# Substitutions in a minibinder for a pyridoxamine kinase domain protein

The target is a pyridoxamine kinase/phosphomethylpyrimidine kinase domain-containing protein from Halomonadaceae.

Target sequence: MRQPLPPVVLVLAGHDPTGGAGLVADSEAIAACGGWAVTIPTALTVQNCHNVTRVIPVDPTVMRQMAEVLSEMQVAAIKIGLLADEATLRAAEQIIRRFPGVPVVADPVFGRAELSYPHPRYVNYLLIVYYHLWIS

Starting binder sequence: QTFEEFIRRVLKNEEARDIFLQLFQRLLVVFEKAEKGEADKREVKELARRVAKELRRYYRSGKISENEYGFIFLFLITFIAKIMKQVRSERFQ

Predicted starting complex, target first:
């Protein structure tokens, strides 16, 4: 008997209207890897591939209500992108605490400076389990 | 801390680290192609599918633990998203 392993990945990130980053990009990557993305938006952004001109935080109460809807799901991993302000940061923190032991990456965008010299693998991946290491 | 030290702390099993590095090397090859404008989204999705399938097989066979599987899978997602972003920016030019 084969056990299905479509890992559920919770994404807390902003909406990028171009689909180049954020909720949509992460969902596409998760699906490509055979995972199932569930999402909680943290911000609406007005941006293109080069510039962000506006960041509108999502109501942290709504973020927490979305997390409650998802609370029965067995989450295998959490990916955190843009957090718009302190209120959304605190809401994300509260949400993460509902999934103890789940690996978390808070991945601020890897800058091109970090990748322009044969990028040292350690720089790119010091942030992958940032939350997990932090609480240990 | 160095990347090696970090990976050793997260993936304490040597076999899990070897599996991780093997899979990661394959992602790096495609990432470098994407930086040169020589990769497309279909190629990246196929790589993602193959690597994720291999990782699942290691987990199901007991070679890696559930925690190790979760960490490596999260890494795959993150890096695949980065590769797709690289490919996507070429299309907008």
């Amino acid at each position: 008997m084969r056990q299905p392993l479509p890992p559920v990945v919770l994404v807390l990130a902003g909406h990028d209207p171009t689909g180049g980053a954020g909720l949509v990009a992460d969902s596409e990557a998760i699906a490509a890897c055979g995972g199932w993305a569930v999402t909680i938006p943290t911000a609406l952004t007005v941006q293109n591939c080069h510039n962000v001109t506006r960041v509108i935080p999502v109501d942290p109460t709504v973020m927490r209500q979305m997390a409650e809807v998802l609370s029965e799901m067995q989450v295998a991993a959490i990916k955190i992108g843009l957090l718009a302000d302190e209120a959304t940061l605190r809401a994300a923190e509260q949400i993460i605490r509902r999934f103890p032991g789940v690996p978390v990456v808070a991945d601020p965008v890897f800058g091109r400076a970090e990748l322009s010299y044969p990028h040292p693998r350690y720089v790119n991946y010091l942030l992958i389990v940032y939350y997990h290491l932090w609480i240990s | 801390q160095t990347f090696e030290e970090f990976i050793r702390r997260v993936l304490k099993n040597e076999e899990a680290r070897d599996i991780f590095l093997q899979l990661f090397q394959r992602l790096l090859v495609v990432f470098e192609k994407a930086e040169k404008g020589e990769a497309d989204k279909r190629e990246v999705k196929e790589l993602a599918r193959r690597v994720a399938k291999e990782l699942r097989r290691y987990y199901r066979s007991g070679k890696i633990s559930e925690n190790e599987y979760g960490f490596i899978f999260l890494f795959l997602i993150t890096f695949i998203a980065k590769i797709m972003k690289q490919v996507r920016s070429e299309r907008f030019q």

All structures and outcomes described here are computed predictions, not laboratory measurements.

## Asparagine 67 to tyrosine

Asn67, in the binder's fourth helix, has no lasting contact with the target. Replacing it with tyrosine is predicted to strengthen binding, and this variant becomes the working design. The new ring rests against target Pro103, and as the binder shifts, its Leu74 reaches target Lys79. Aromatic rings stack well against proline, which probably explains the gain.

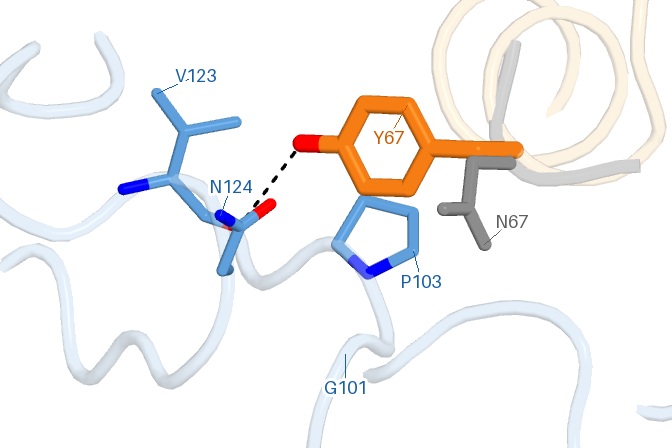
Asparagine 67 to tyrosine near target Gly101 and Pro103, with the old side chain gray, the new one orange and target residues blue. In every panel, a dashed line is a polar contact in that particular model; only those that persist from model to model count as bonds in the text.

## Alanine 81 to methionine

Ala81, in helix 4, only grazes target Asp26 and Ala29. With methionine here, predicted affinity is far lower. The longer side chain meets target Asp26, Ala29, Ile30 and Lys79, but binder Leu74 and Thr78 lose touch with that lysine. Methionine seems to crowd a tight space and displace the helix, so alanine stays.

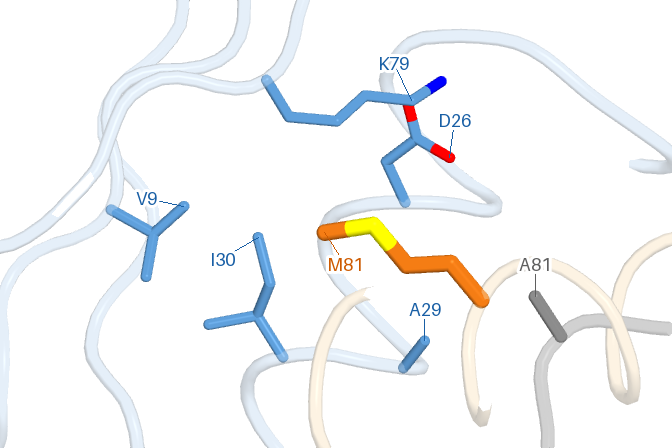
Alanine 81 to methionine, with target Asp26, Ala29, Ile30 and Lys79.

## Phenylalanine 31 to isoleucine

Phe31, in helix 2, makes no steady contact with the target. Isoleucine leaves predicted binding about the same and is not adopted. It also stays clear of the target, and the loss of a contact between binder Phe92 and target Cys49 appears to cost little.

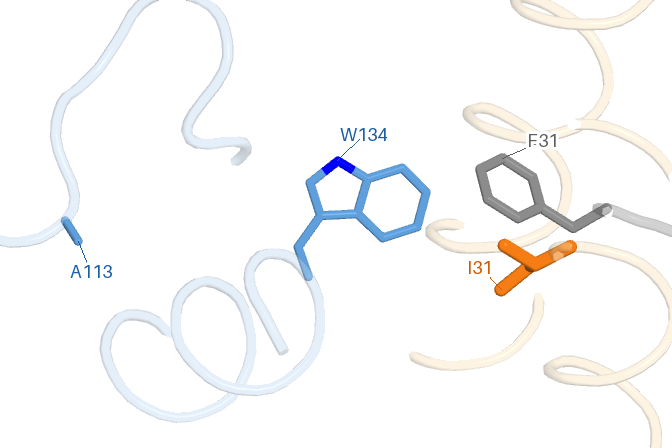
Phenylalanine 31 to isoleucine, with target Ala113 and Trp134.

## Phenylalanine 79 to tyrosine

The binder's Phe79, in helix 4, also lacks a regular target partner. Adding a hydroxyl hardly changes the modelled interaction, and phenylalanine remains. The tyrosine finds no partner either, while binder Arg88 trades its salt bridge with target Glu28 for a hydrogen bond to the target backbone at Thr18.

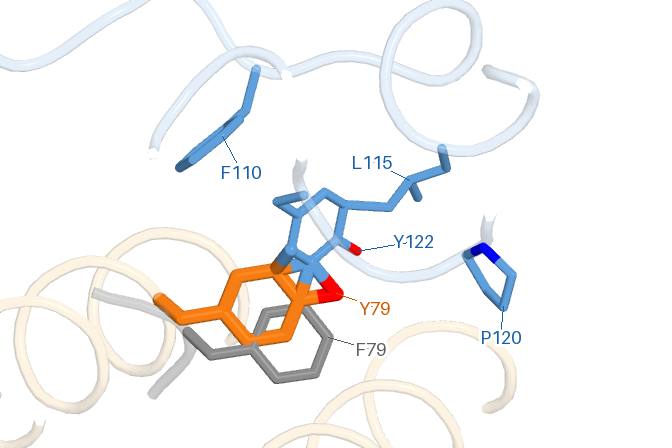
Phenylalanine 79 to tyrosine, with target Phe110, Leu115 and Tyr122.

## Lysine 82 to arginine

Lys82, in helix 4, brushes target Ser116. Arginine is expected neither to help nor to hurt, so the working design keeps lysine. The arginine forms a salt bridge with target Asp107 and hydrogen bonds to Tyr131 and His132, while binder Phe71 leaves target Pro103. That loss, or the cost of stripping water from polar groups, may offset the new bonds.

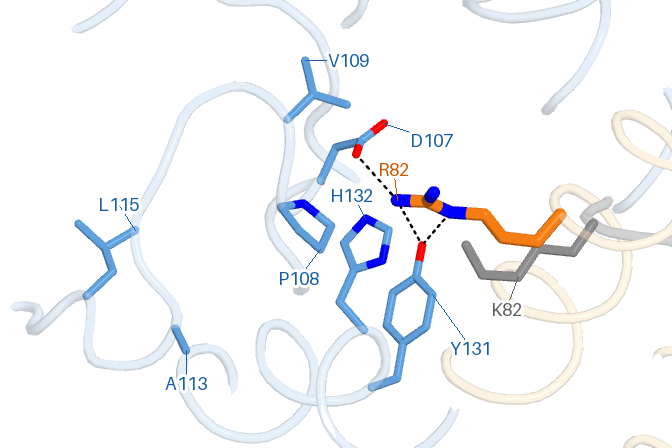
Lysine 82 to arginine, with target Asp107, Tyr131 and His132.

## Lysine 41 to tyrosine

Lys41, in helix 3, forms a salt bridge with target Glu28. Predicted affinity is similar with tyrosine, which is not carried forward. The ring only skims the glutamate. This one bridge looks dispensable, perhaps because binder Lys45 pairs with the same carboxylate.

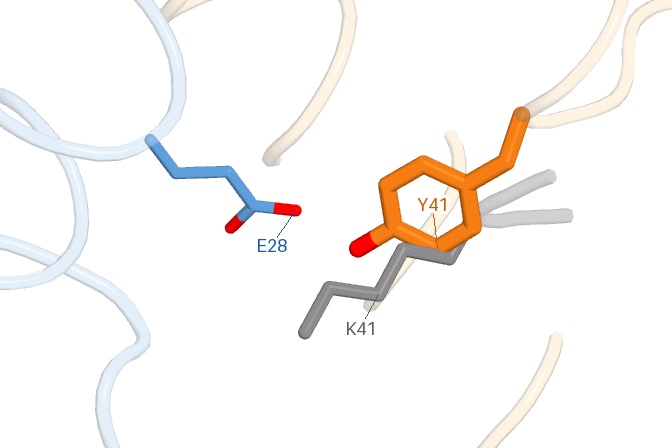
Lysine 41 to tyrosine beside target Glu28.

## Tyrosine 67 to alanine

Tyr67 lies against target Pro103. Cutting it back to alanine is predicted to weaken binding, and tyrosine stays. Alanine cannot reach the proline, and binder Phe71 loses its hold there too. Together with the first trial, this suggests that the ring itself supplies the benefit.

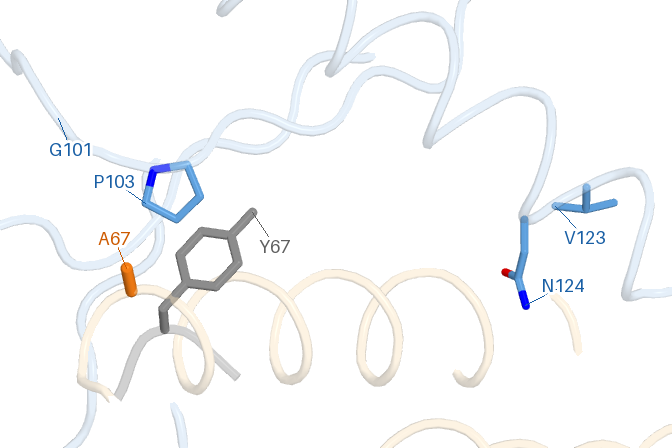
Tyrosine 67 to alanine, with target Gly101 and Pro103.

## Lysine 45 to asparagine, arginine 60 to alanine, leucine 76 to threonine and isoleucine 80 to tyrosine

In helix 3, Lys45 pairs with target Glu28 and Arg60 has no steady partner. In helix 4, Leu76 touches target Cys33, and Ile80 touches Ala29 and Cys33. The modelled interaction gets weaker, and the set is dropped. Tyr80 adds target Ala32, but Thr76 hardly reaches Cys33, and binder positions 41, 45 and 84 all lose Glu28. That broad retreat may be the cause, though no single substitution can be blamed.

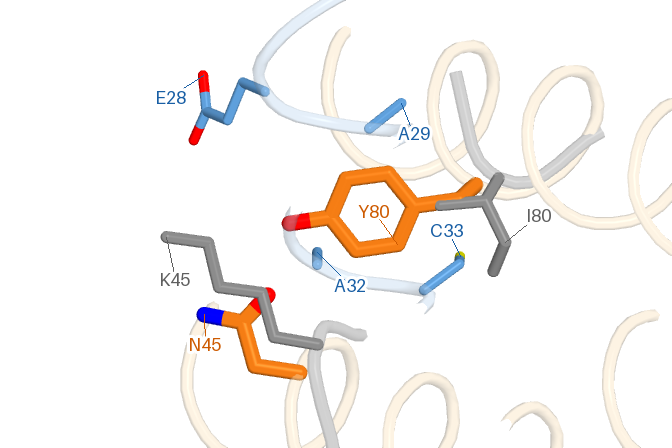
Isoleucine 80 to tyrosine and lysine 45 to asparagine, with target Glu28, Ala29, Ala32 and Cys33.

## Glycine 70 to tyrosine

Gly70, in helix 4, makes only glancing contact with target Ala76, Ala77 and Pro103. Tyrosine is predicted to boost binding and joins the working design. Its ring settles against target Pro7, Ala76 and Pro103, and binder Phe75 gains target Leu127. The ring probably covers nonpolar surface that glycine leaves bare, and replacing glycine may also steady the helix.

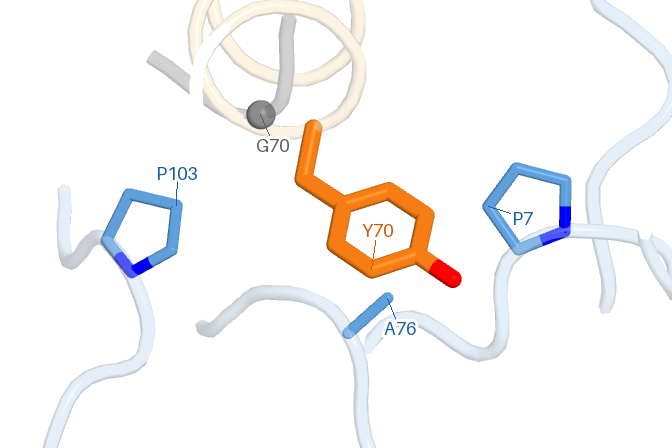
Glycine 70 to tyrosine among target Pro7, Ala76 and Pro103.

## Alanine 48 to glycine

Ala48, in helix 3, sits against target Ala32. Removing its methyl group has little effect on predicted affinity, and alanine is retained. Glycine makes only faint contact with target Ala32 and Cys33, but a backbone hydrogen bond between binder Arg49 and target Ala32 may compensate.

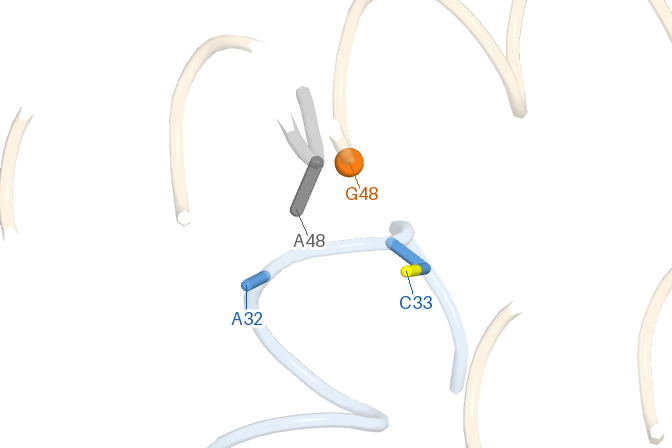
Alanine 48 to glycine, with target Ala32 and Cys33.

## Phenylalanine 31 to leucine, tyrosine 59 to phenylalanine, tyrosine 70 to tryptophan and leucine 76 to methionine

Of these binder residues, only Tyr70 now contacts the target steadily, at Pro7, Ala76 and Pro103. The combination is predicted to diminish binding sharply and is discarded. Trp70 adds target Ala77, but binder Tyr67, Phe73 and Leu74 lose target Pro103, Val9 and Val104, respectively. The larger ring may lever its neighbors away, although the other substitutions could disturb the binder's own fold.

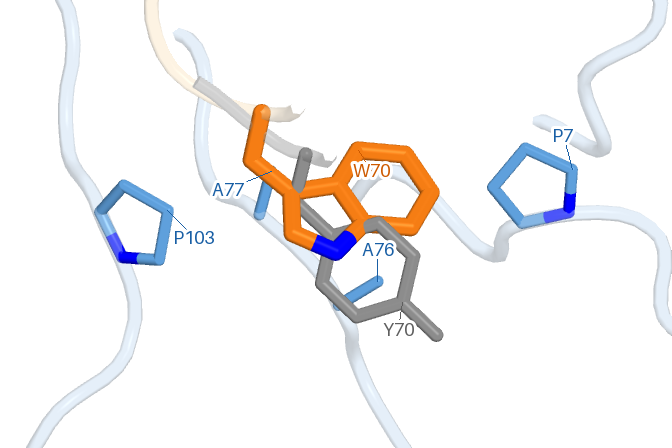
Tyrosine 70 to tryptophan, with target Pro7, Ala76, Ala77 and Pro103.

## Serine 65 to threonine, phenylalanine 71 to leucine, glutamine 86 to isoleucine and serine 89 to arginine

Ser65 lies in a binder loop and the others in helix 4. Only Phe71 touches the target, at Pro103. Predicted affinity is higher, and all four substitutions enter the working design. Leu71 keeps the proline contact, Arg89 hydrogen bonds to the backbone of target Cys49, and Thr65 and Ile86 have no steady partners. Binder Ile77 also gains target Ala29. The arginine is a plausible contributor, but this trial cannot divide the credit.

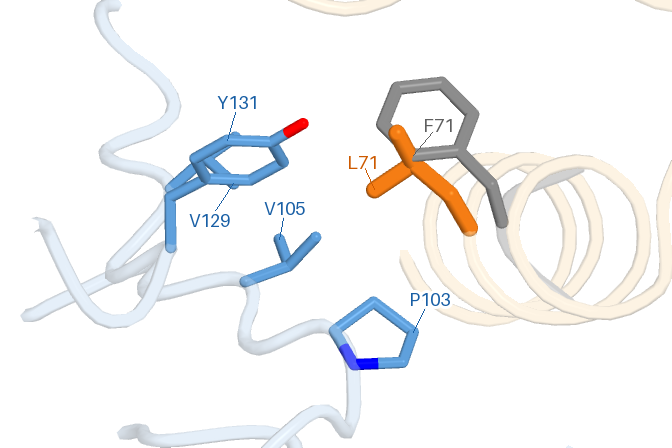
Phenylalanine 71 to leucine, with target Pro103, Val105 and Val129.

## Arginine 49 to tyrosine, isoleucine 80 to tryptophan, methionine 84 to arginine and lysine 85 to tryptophan

Arg49, in helix 3, grazes target Ala32. Along helix 4, Ile80 meets target Ala29, Met84 meets Glu28 and Ala29, and Lys85 meets Gly20. The modelled interaction gets much weaker, and none of these substitutions is kept. Trp80 adds target Ala32, Trp85 adds Cys49, and Arg84 bonds to the Gly19 backbone, yet binder Lys41 and Lys45 both lose their bridges to target Glu28. The combined bulk may push helix 3 away.

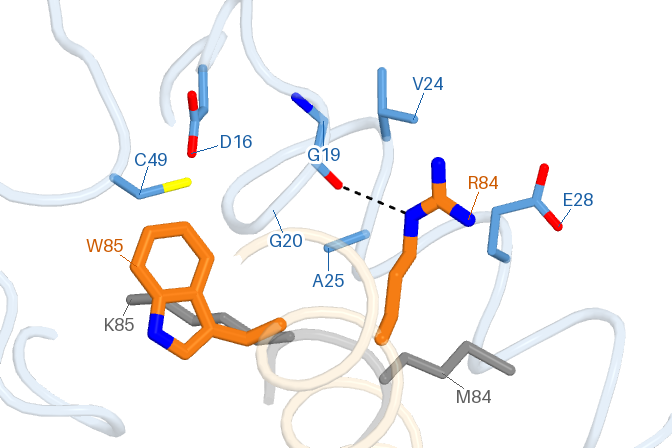
Lysine 85 to tryptophan and methionine 84 to arginine, with target Gly19, Gly20, Glu28 and Cys49.

## Arginine 88 to proline

Arg88, late in helix 4, hydrogen bonds to the backbone of target Thr18 and Gly19 and pairs with Glu28. With proline, predicted binding is essentially unchanged, and arginine stays. Proline preserves none of those interactions, so the contacts do not explain this tolerance.

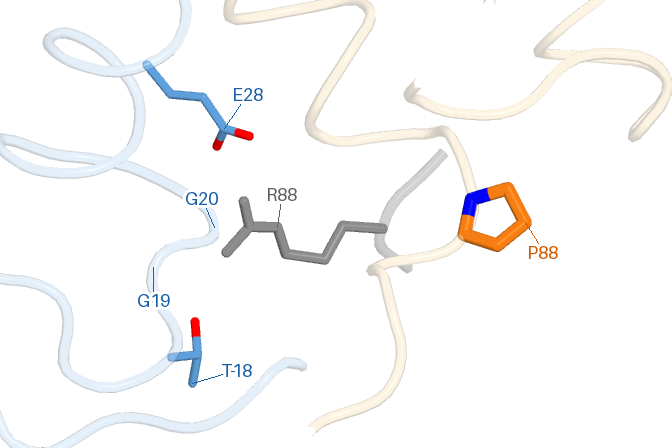
Arginine 88 to proline, with target Thr18, Gly19 and Glu28.

## Phenylalanine 6 to histidine, lysine 45 to alanine, arginine 49 to histidine and phenylalanine 73 to tyrosine

Phe6, in helix 1, touches target Val129, Lys45 pairs with Glu28, and Arg49 skims Ala32. Phe73, in helix 4, lies against target Pro7, Val9 and Cys33. Together the substitutions are expected to hurt, and the working design stands. Tyr73 adds hydrogen bonds to the target backbone at Cys33 and Gly35, and His49 gains a backbone bond with Ala32. However, His6 and Ala45 lose their predecessors' partners, and binder Tyr69 leaves target Pro7. These losses may outweigh the new bonds.

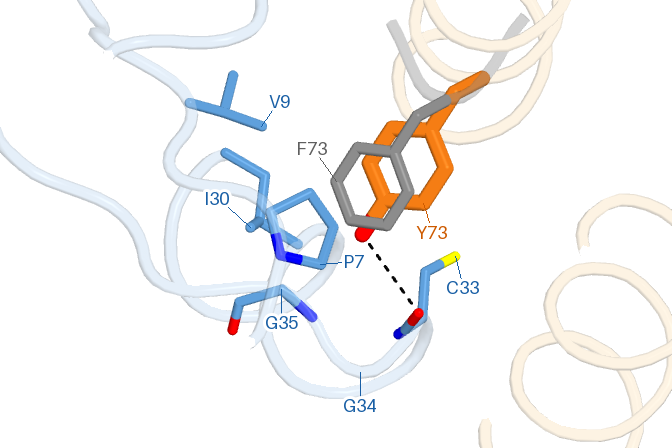
Phenylalanine 73 to tyrosine, with target Pro7, Val9, Cys33 and Gly35.

## Isoleucine 77 to serine

Ile77, in helix 4, nestles against target Ala29, Ile30 and Cys33. Serine gives about the same predicted affinity and is not adopted. It retains Ile30 and Cys33, while binder Ala48 gains contact with that cysteine, perhaps making up for the smaller side chain.

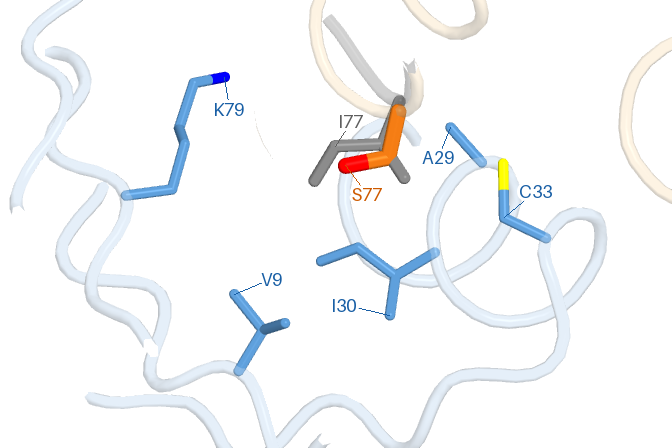
Isoleucine 77 to serine, with target Ala29, Ile30 and Cys33.

## Isoleucine 77 to threonine

This trial again replaces Ile77, beside target Ala29, Ile30 and Cys33. The modelled interaction holds steady, and isoleucine remains. Threonine, which shares isoleucine's branched shape, keeps all three partners. Given the serine result, a large hydrophobic side chain seems unnecessary here.

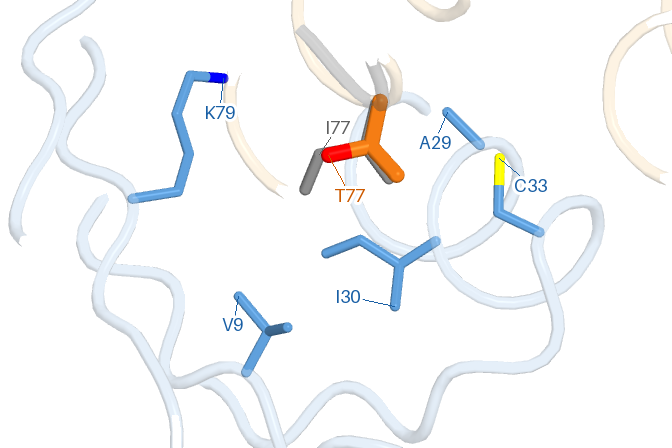
Isoleucine 77 to threonine, with target Ala29, Ile30 and Cys33.

## Alanine 48 to leucine

The methyl group of Ala48 meets target Ala32. Leucine is predicted to weaken binding greatly, so alanine stays. The leucine still touches Ala32, but binder Lys41 and Lys45 both lose their salt bridges to target Glu28. Since glycine is tolerated, the likely problem is size, with leucine holding this part of helix 3 off the target.

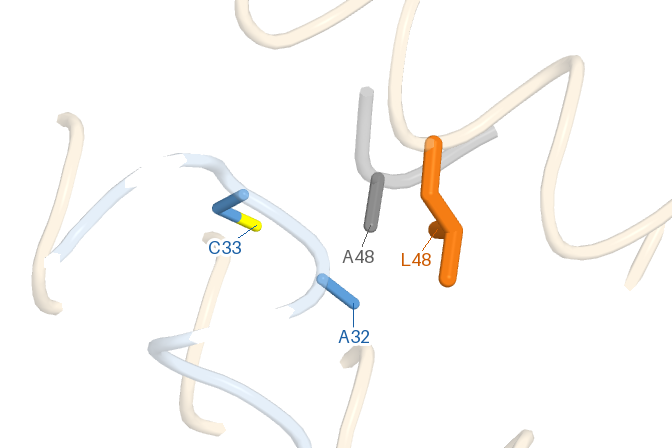
Alanine 48 to leucine, with target Ala32 and Cys33.

## Glutamate 35 to phenylalanine, tyrosine 69 to proline, leucine 74 to tyrosine and lysine 82 to asparagine

Glu35, in helix 2, has no steady target partner. In helix 4, Tyr69 touches target Pro7 and Lys82 now pairs with Asp107. Leu74 sits among target Ala77, Ile78, Lys79, Pro103, Val104 and Val105. Predicted affinity is far lower, and the set is discarded. The binder cannot be placed reliably, so its new contacts are unknown. Proline may disrupt the helix and tyrosine may overfill the leucine's site, but neither effect is isolated.

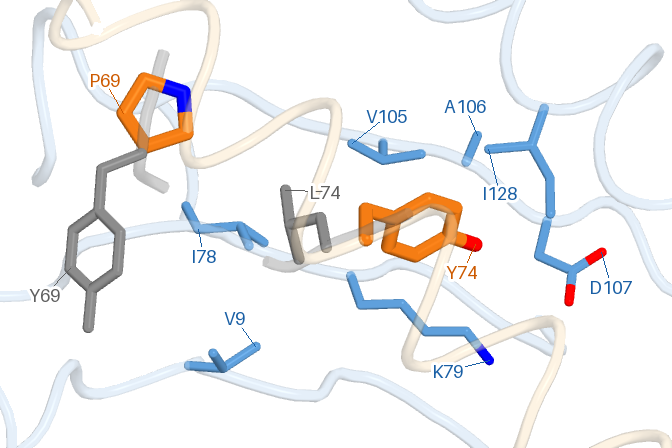
Leucine 74 to tyrosine and tyrosine 69 to proline, with target Val9, Ile78, Lys79 and Val105.

## The resulting design

The best design overall carries Thr65, Tyr67, Tyr70, Leu71, Ile86 and Arg89. Its predicted binding is far stronger than that of the starting binder, and its interface is modelled with confidence.

Final binder sequence: QTFEEFIRRVLKNEEARDIFLQLFQRLLVVFEKAEKGEADKREVKELARRVAKELRRYYRSGKITEYEYYLIFLFLITFIAKIMKIVRRERFQ

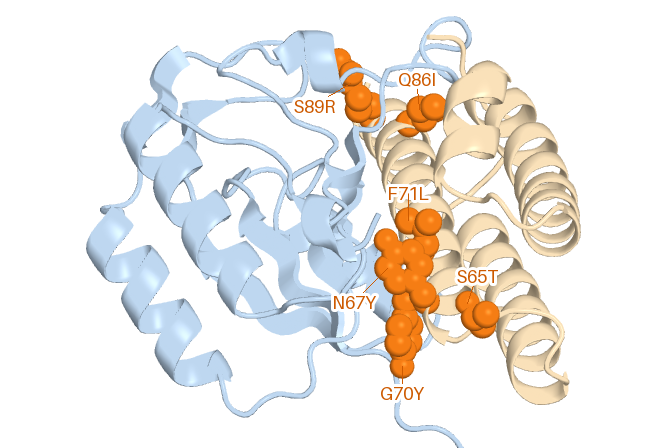
The final complex, with the target pale blue, the binder pale orange and side chains that differ from the start as orange spheres.

## What the predictions favor against this target

The predictions favor a binder whose fourth helix covers the target's nonpolar strands and nearby prolines. The clearest gains come from tyrosines at binder positions 67 and 70, against target Pro103 and, for Tyr70, Pro7. Hydrophobic Leu71, Phe73 and Leu74 complete this patch, though their individual contributions are untested.

Facing the target helix from Asp26 to Cys33, small side chains are favored: alanine or glycine at binder position 48, and alanine at 81. Position 77 accepts isoleucine, threonine or serine.

Positive side chains suit the edges, with binder Lys41, Lys45 and Arg88 near target Glu28, Lys82 near Asp107, and Arg89 at the Cys49 backbone. Lys41 or Arg88 can be replaced alone at little predicted cost, but every variant that loses both lysine bridges to Glu28 is predicted to bind more weakly.

The main thing to avoid is bulk where the surfaces already meet, as with Leu48 or Met81. Large aromatics at 74 and 80, tryptophan at 70 and proline at 69 also warrant caution, although they appear only in combinations. An added contact is expected to help mainly when the existing interface survives it.